Side-chain swaps in a minibinder against KorC

The target was KorC, a subunit of 2-oxoglutarate synthase from the Asgard group of archaea, or possibly one domain of it.

Target sequence: MSRYEIRFGGFGGQGIVTMAVVLGEAISLVEKKECVQTQSYGPEARGGATKSELVIDDVEVDYPKVQEPDVFVAMSRAAYLEYIDGLKDDGILIIDEDLVEVEGDLPDGIKIYKIPATRIADVEVGVKQATNVVMLGALTAITGIVSAKGLRQQIFERWPRFKETNLKALELGLKAGKEAVPFSA

Starting minibinder, 66 residues: SEEEREEALESLSISLDYASPDYKGLDEEQKVIAAENQYEYLKSVLPFSIDEYRDELMEEINKFIN

Modelled complex:
């Protein structure tokens, strides 16, 4: 594979950085790829525009900053507005449809997936904080960047207190991602 | 109410567990931003206002981050 770039955006307390860490560990350990994780906690984060990013490649990552993400996962309106312009013209946009609406003119080549991640976590899982795990499941089903089994193992290691909750969140997220129908801007 | 306060503290404990790696390696300015963001996220999780508990909740957040 060539260089692949993933951006997550959302509230700082939402586990945005943890999403990238867990996914990056699963990609590195399971897919045996080079993976560099970075994050941002600048002044823009005060409004819920925190980002965390992964660069994935078969070879050593020479430039660790995301330049033009292939995938942008947006979990807050502020993060969507701050970071949407960087998305690749034929990239994938995944939004939490309960928190984010598609705004502005986007290139026709962008594929947009709406996931009711907050609603799934709140109503079906019963733990709203598990929204990040639901969205990791949806991302995995949409992109295939890592196996569901490999991701599950890293989720269990990261959140041992919440194994049962996170199993349900991950399974529902995988289902939501498999069933989601993309649309064009 | 005491029930709301207890629920807010429990919800905060859950939130902090889900977000714990987010707080590694922060400088002092970043810690202030992170604590404020954690409080704002907690407001979005709960179905009631937590404004009257803010000082106690922020104290718990800051203990965790620092």
């Amino acid at each position: 594979m060539s260089r692949y770039e993933i951006r997550f955006g959302g509230f700082g307390g939402q586990g945005i950085v943890t999403m990238a860490v867990v996914l990056g560990e699963a990609i590195s350990l399971v897919e045996k790829k080079e993976c560099v994780q970075t994050q941002s906690y600048g002044p823009e984060a005060r409004g819920g525009a925190t980002k965390s990013e992964l660069v994935i490649d078969d070879v050593e990552v020479d430039y660790p900053k995301v330049q033009e993400p292939d995938v942008f996962v947006a979990m807050s309106r502020a993060a969507y507005l701050e970071y949407i312009d960087g998305l690749k013209d034929d990239g994938i946009l995944i939004i939490d449809e309960d928190l984010v609406e598609v705004e502005g003119d986007l290139p026709d080549g962008i594929k947009i997936y709406k996931i009711p991640a907050t609603r799934i976590a709140d109503v079906e899982v019963g733990v709203k904080q598990a929204t990040n795990v639901v969205m990791l499941g949806a991302l995995t089903a949409i992109t295939g960047i890592v196996s569901a089994k490999g991701l599950r193992q890293q989720i269990f290691e990261r959140w041992p207190r919440f194994k049962e909750t996170n199993l349900k969140a991950l399974e529902l997220g995988l289902k939501a991602g498999k069933e989601a129908v993309p649309f064009s801007a | 109410s005491e029930e709301e306060r207890e629920e807010a503290l429990e919800s905060l404990s859950i939130s902090l567990d889900y977000a714990s790696p987010d707080y590694k390696g922060l400088d002092e300015e970043q810690k202030v931003i992170a604590a404020e963001n954690q409080y704002e996220y907690l407001k979005s999780v709960l179905p009631f206002s937590i404004d009257e508990y803010r000082d106690e909740l922020m104290e718990e957040i800051n203990k965790f981050i620092n």

The site centred on the target's glycine-rich loop, Gly12 to Gly15, and the helix that follows it. The binder's first helix lay across this segment and a patch formed by target Gln129, Trp159, Arg161 and Phe162, while its second helix met target Phe11, Tyr41, Ala45 and Arg46. Each design was made from the best one so far, called the parent. All structures and binding effects here are model predictions, not experimental findings.

Design 1. The Glu6Gln variant seemed, in the prediction, to bind about as strongly as the parent. Neither side chain made steady contact with the target from this early position in the first helix. The salt bridge from binder Glu10 to target Arg161 disappeared at no evident cost, and the parent was kept.

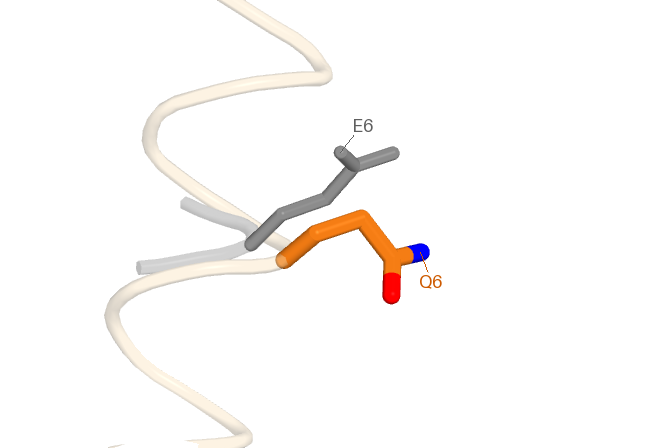
Glu6Gln, with the old side chain gray and the new one orange; target residues, blue in close-ups, are too distant to appear here. Here and below, any dashes link polar atoms that lie close in one sampled model; the text goes by what most predictions agree on, which may be fewer bonds.

Design 2. The thing to know about Ser11Leu is that it weakened the predicted interaction. Binder Ser11 had hydrogen-bonded to target Gln129 through both backbone and side chain, and leucine, having no hydroxyl, kept only the backbone bond. That loss may explain the result, though links to target Arg161 and Lys128 also went elsewhere. Serine stayed.

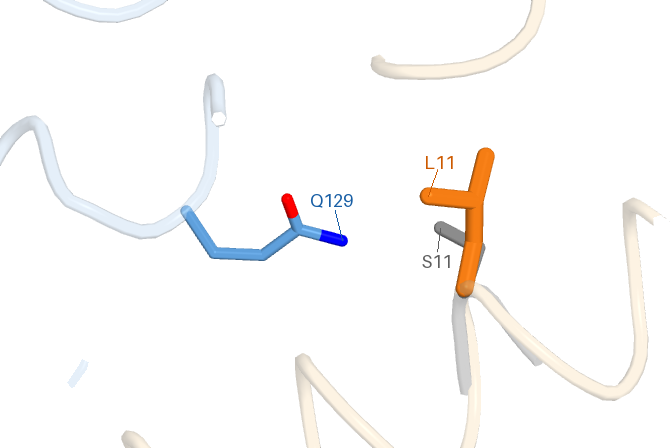
Ser11Leu beside target Gln129.

Design 3. When the binder took on Asp22Glu, the result was an improvement in predicted binding. At the end of the first helix, aspartate had hydrogen-bonded to the backbone of target Val17 and Thr18. The longer glutamate reached the backbone of target Gly13 instead, and both lay against and hydrogen-bonded to target Tyr41, which binder Ala34 now touched too. Closer engagement of that ring may have helped. This design became the parent.

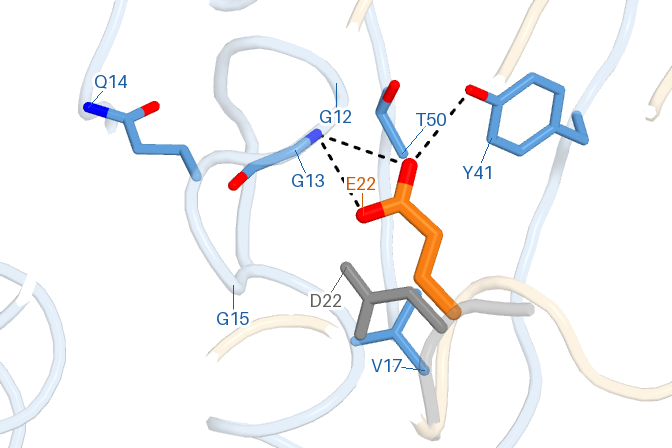
Asp22Glu with target Gly12 to Gly15, Val17 and Tyr41.

Design 4. The variant with Ser11Trp, Ser15Asp and Ile33Met appeared in the model to bind far less strongly than the parent. The serines had hydrogen-bonded to target Gln129, and Ile33, in the second helix, had rested against target Tyr41, Ala45 and Arg46. The new binder could not be placed reliably, so there were no new contacts to assign the blame. It was dropped.

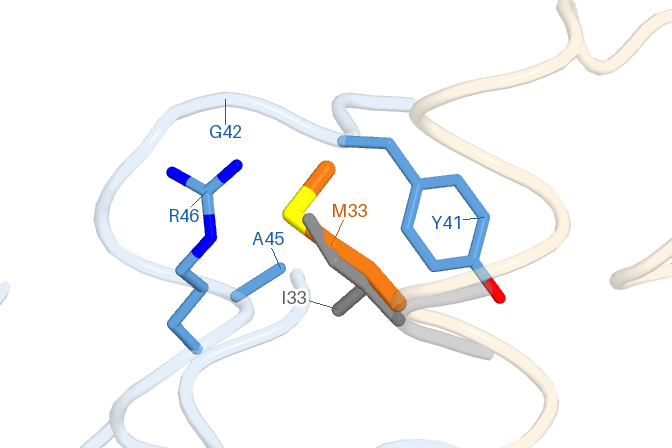
Ile33Met with target Tyr41, Gly42, Ala45 and Arg46.

Design 5. Together, Ser15Glu, Asp17Pro and Ala34Glu greatly weakened the modelled interaction. Binder Glu15 only grazed target Gln129, and Glu34 gave up alanine's close fit against target Tyr41. Binder Pro17 lay against target Arg161 and Phe162 but lacked aspartate's salt bridge to the arginine and its backbone bond to target Trp159. Proline may also have strained the helix, though no swap was isolated, and none was kept.

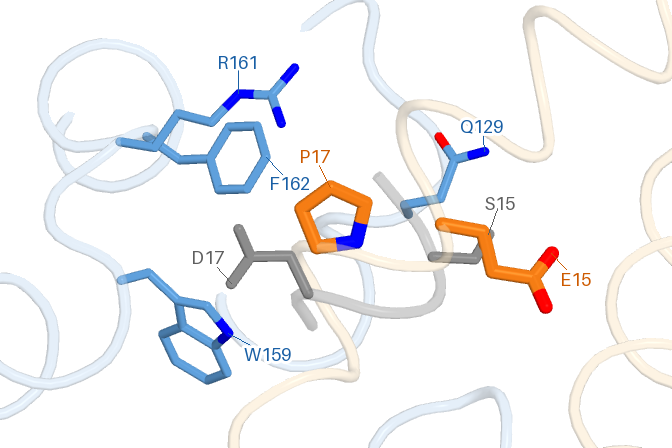
Asp17Pro and Ser15Glu with target Gln129, Trp159, Arg161 and Phe162.

Design 6. Giving the binder Ser15Phe, Leu26Ser and Ser44Thr brought a large loss of predicted binding. Binder Phe15 leaned on target Gln129 where serine had hydrogen-bonded. In the loop between the helices, Ser26 lost leucine's contact with target Tyr41, and in the second helix Thr44 lost the backbone bond to target Lys128. New bonds from binder Glu22 to the target backbone evidently did not compensate, and the parent stood.

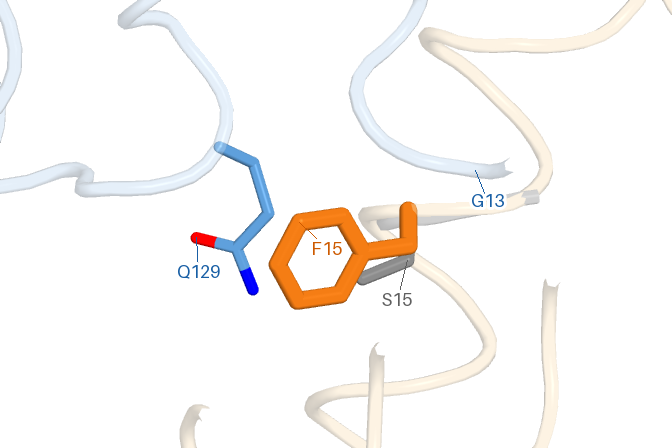
Ser15Phe with target Gly13 and Gln129.

Design 7. The Pro21Ala variant seemed, as computed, to bind more strongly than the parent. Near the end of the first helix, proline had sat against target Thr18 and Arg158. Alanine sat against target Thr18 and Val21 and added a backbone hydrogen bond to the threonine. Unlike proline, it has an amide hydrogen and fits readily within a helix, which plausibly let this turn settle onto the target. The swap was carried forward alongside Glu22.

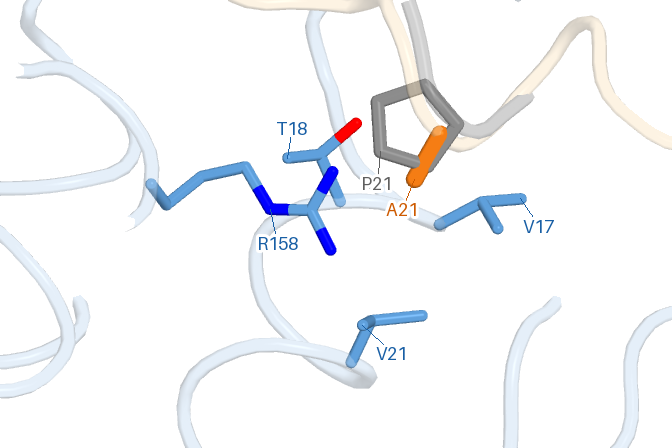
Pro21Ala with target Val17, Thr18, Val21 and Arg158.

Design 8. The point about Tyr18His is that it weakened the predicted interaction. From the first helix, tyrosine had nestled among target Gln129, Ala130, Trp159, Phe162 and Asn166. Histidine preserved the hydrogen bond to Asn166 but fitted closely against only Phe162, and salt bridges to target Arg161 were lost elsewhere. The smaller, more polar ring probably filled this partly aromatic pocket less well, and tyrosine was retained.

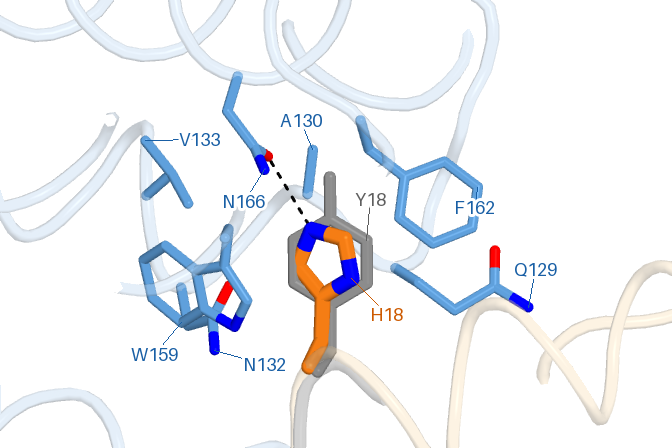
Tyr18His with target Gln129, Ala130, Asn132, Trp159, Phe162 and Asn166.

Design 9. When the binder took on Glu4Lys, the result was essentially no change in predicted binding. Near the amino terminus, neither residue engaged the target, which presumably explains why a charge reversal mattered so little. The parent was unchanged.

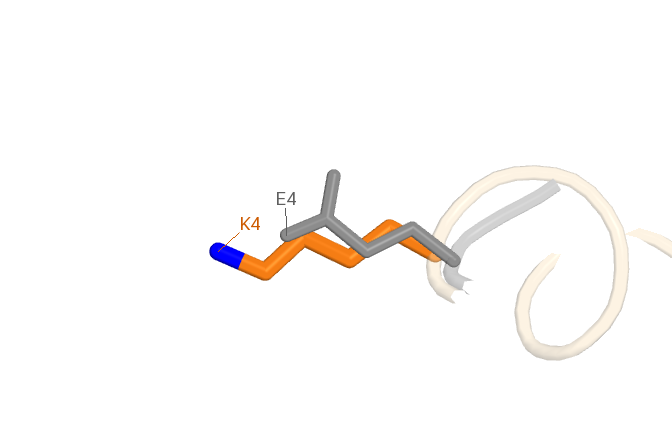
Glu4Lys, with no target residue near enough to be drawn.

Design 10. The variant with Glu10Ile, Ser13Thr and Glu22Met appeared in the model to bind less strongly than the parent. The first two swaps removed a salt bridge and hydrogen bonds to target Arg161. Binder Met22 still lay against target Val17 and Tyr41 but made none of glutamate's hydrogen bonds. Either set of lost polar contacts could have been responsible, and the design was set aside.

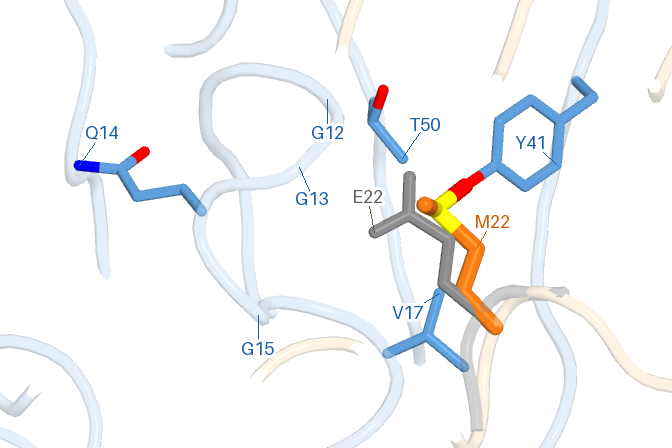
Glu22Met with target Gly12 to Gly15, Val17 and Tyr41.

Design 11. The binder swap Tyr41Asn left the predicted interaction about where it was. This second-helix tyrosine had covered target Phe11, Gly13 and Gln14. Asparagine still met the first two and hydrogen-bonded to the Gly13 backbone, perhaps making up for the missing ring. Other contacts came and went, and the swap was not adopted.

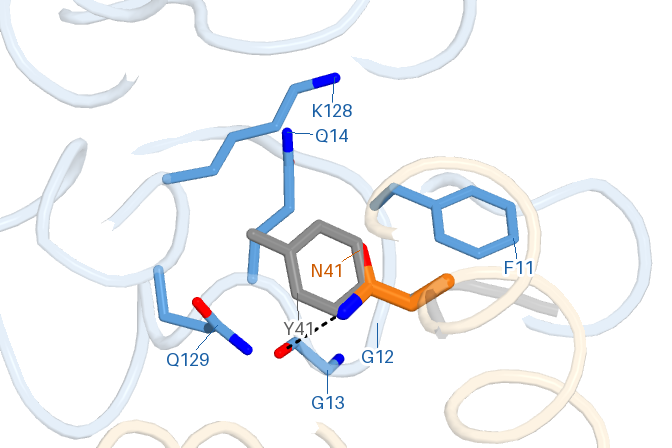
Binder Tyr41Asn with target Phe11 to Gln14, Lys128 and Gln129.

Design 12. With Ser11Arg, Glu22Pro and Val45Ile, the result was a large loss of computed binding. Binder Arg11 preserved hydrogen bonding to target Gln129, and Ile45 touched both that residue and target Lys128. Binder Pro22, however, lost the bonds to target Gly13 and Tyr41 and only brushed the surface. That made proline the likeliest culprit, although it was not tested alone. The parent stayed.

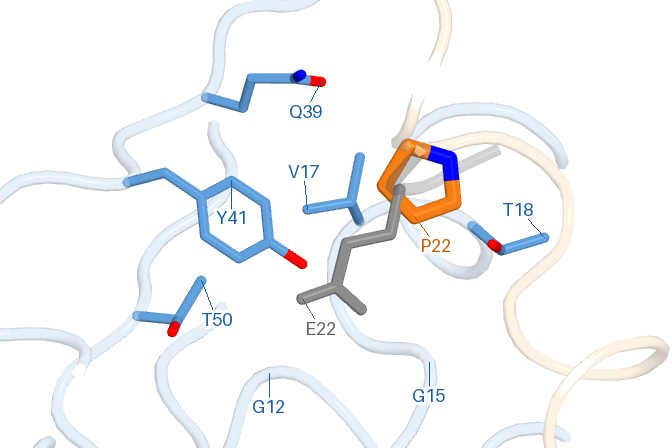
Glu22Pro with target Val17, Thr18, Gln39 and Tyr41.

Design 13. The variant with Tyr18Val, Gln30Lys and Tyr41Phe seemed, by prediction, to bind far less strongly than the parent. Binder Lys30 and Phe41 preserved their predecessors' contacts. Val18 kept its backbone bonds but lost the ring's fit around target Trp159 and Phe162 and the hydrogen bond to target Asn166. An emptied pocket would agree with the histidine result, though the other swaps may have contributed. All were discarded.

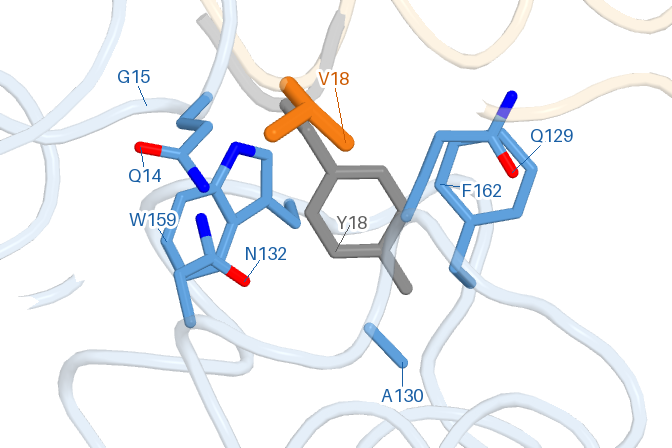
Tyr18Val with target Gln129, Ala130, Trp159 and Phe162.

Design 14. The thing to know about Glu4Lys, Glu22Asp and Ser44Thr is that together they strengthened the predicted interaction. Binder Lys4 stayed clear of the target, and Thr44 kept the backbone bond to target Lys128. The restored Asp22 hydrogen-bonded to the backbone of target Ile16, Val17 and Thr18, at the start of a helix, where exposed amides suit a carboxylate. Binder Ser20 also gained a backbone bond to target Thr18. Glutamate had done better beside Pro21, so Ala21 may have shifted the preference, but aspartate's share was not isolated. This design became the parent.

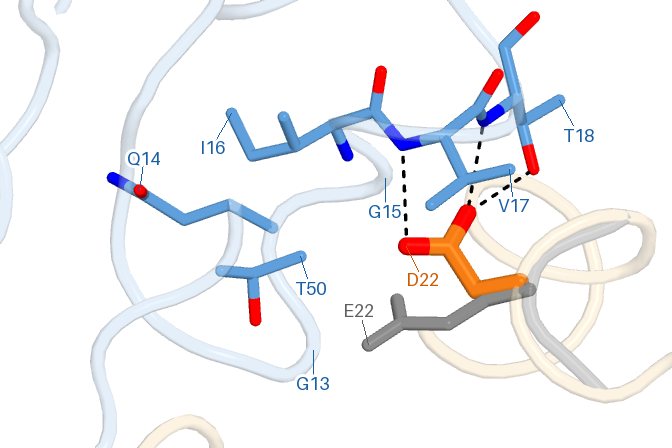
Glu22Asp with target Gly13 to Thr18.

Design 15. When the binder took on Ala19Gln, Tyr23Glu and Glu29Ala, predicted binding fell. Binder Gln19 pressed against target Gly13 and Gly15 and bonded to the Gly13 backbone, where alanine had made only glancing contact. Glu23 lost tyrosine's faint touch on that loop, and Ala29 gave up a salt bridge to target Arg46. The lost charge pair or crowding at the loop could have outweighed the new bond. The parent was kept.

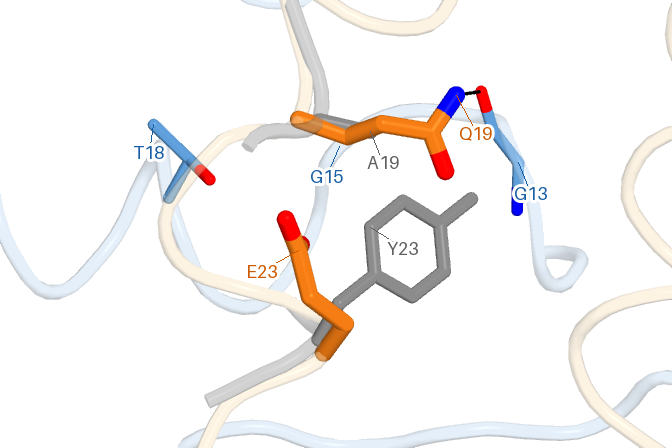
Ala19Gln and Tyr23Glu with target Gly13, Gly15 and Thr18.

Design 16. The Asp17Gly variant appeared, as modelled, to bind about as strongly as the parent. Glycine kept the backbone bond to target Trp159 while losing the salt bridge to target Arg161 and the contact with Phe162, and binder Tyr18 newly touched target Val133. The aspartate side chain was apparently dispensable here, but the swap was not carried forward.

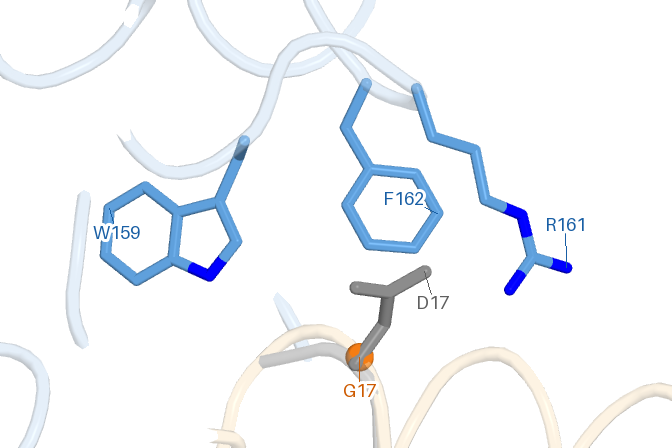
Asp17Gly with target Trp159, Arg161 and Phe162.

Design 17. The point about Ala19Leu is that it sharply weakened the predicted interaction. Leucine lay firmly against target Gly13 and Gly15, which alanine had only skimmed, so the contacts alone did not explain the loss. As glutamine here had also been part of a weaker design, there may be little room for bulk against this loop. Alanine stayed.

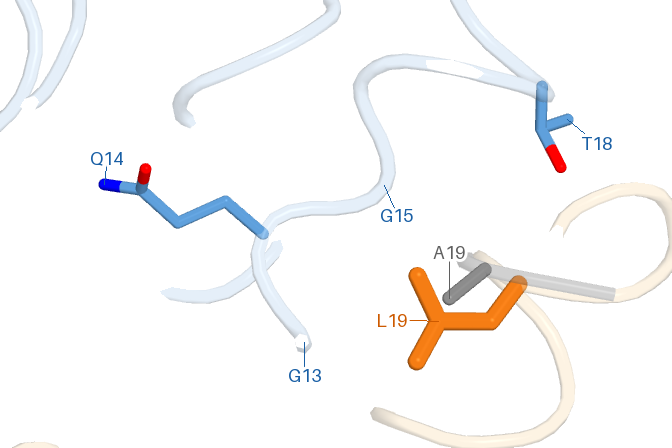
Ala19Leu with target Gly13, Gln14, Gly15 and Thr18.

Design 18. Giving the binder Ser15Ala produced no real change in predicted binding. Its hydrogen bond to target Gln129 went, as did that of the binder's Ser11 side chain, while binder Tyr18 and Val45 gained contact with target Val133 and Gln129 respectively. Either those bonds were worth little or the new contacts offset them. The parent remained.

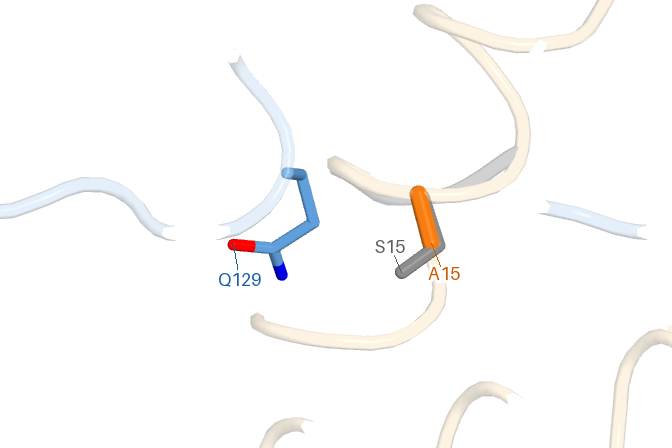
Ser15Ala beside target Gln129.

The best overall was design 14, predicted to bind far better than the starting binder, with a confidently modelled interface. It differed from the start by Glu4Lys, Pro21Ala and Ser44Thr, position 22 having returned to aspartate.

Final sequence: SEEKREEALESLSISLDYASADYKGLDEEQKVIAAENQYEYLKTVLPFSIDEYRDELMEEINKFIN

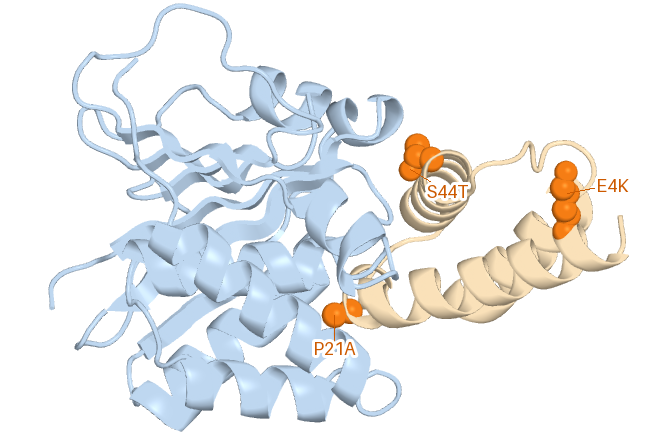
The whole final complex, with the target pale blue, the binder pale orange and side chains that differ from the start as orange spheres.

For this target, the predictions favored an interface carried by the end of the binder's first helix. They preferred tyrosine at 18, filling the pocket by target Trp159, Phe162 and Asn166, a small residue at 19 against the glycine-rich loop, and alanine over proline at 21, beside target Thr18. At binder position 22 they favored a carboxylate able to bond to the target backbone: glutamate did better beside Pro21, while the best design paired aspartate with Ala21. A side chain at 11 able to hydrogen-bond to target Gln129 looked preferable to leucine, although that bond was not always needed.

Binder positions 4 and 6 tolerated the swaps tried, and Ala15, Gly17 and Asn41 each cost little in predicted binding, so a visible contact was not necessarily an important one. The predictions argued most clearly against a smaller residue at 18 or bulk at 19. With less certainty, because the swaps came in groups, they also argued against proline at 17 or 22 and against stripping away contacts with target Tyr41 and Arg46.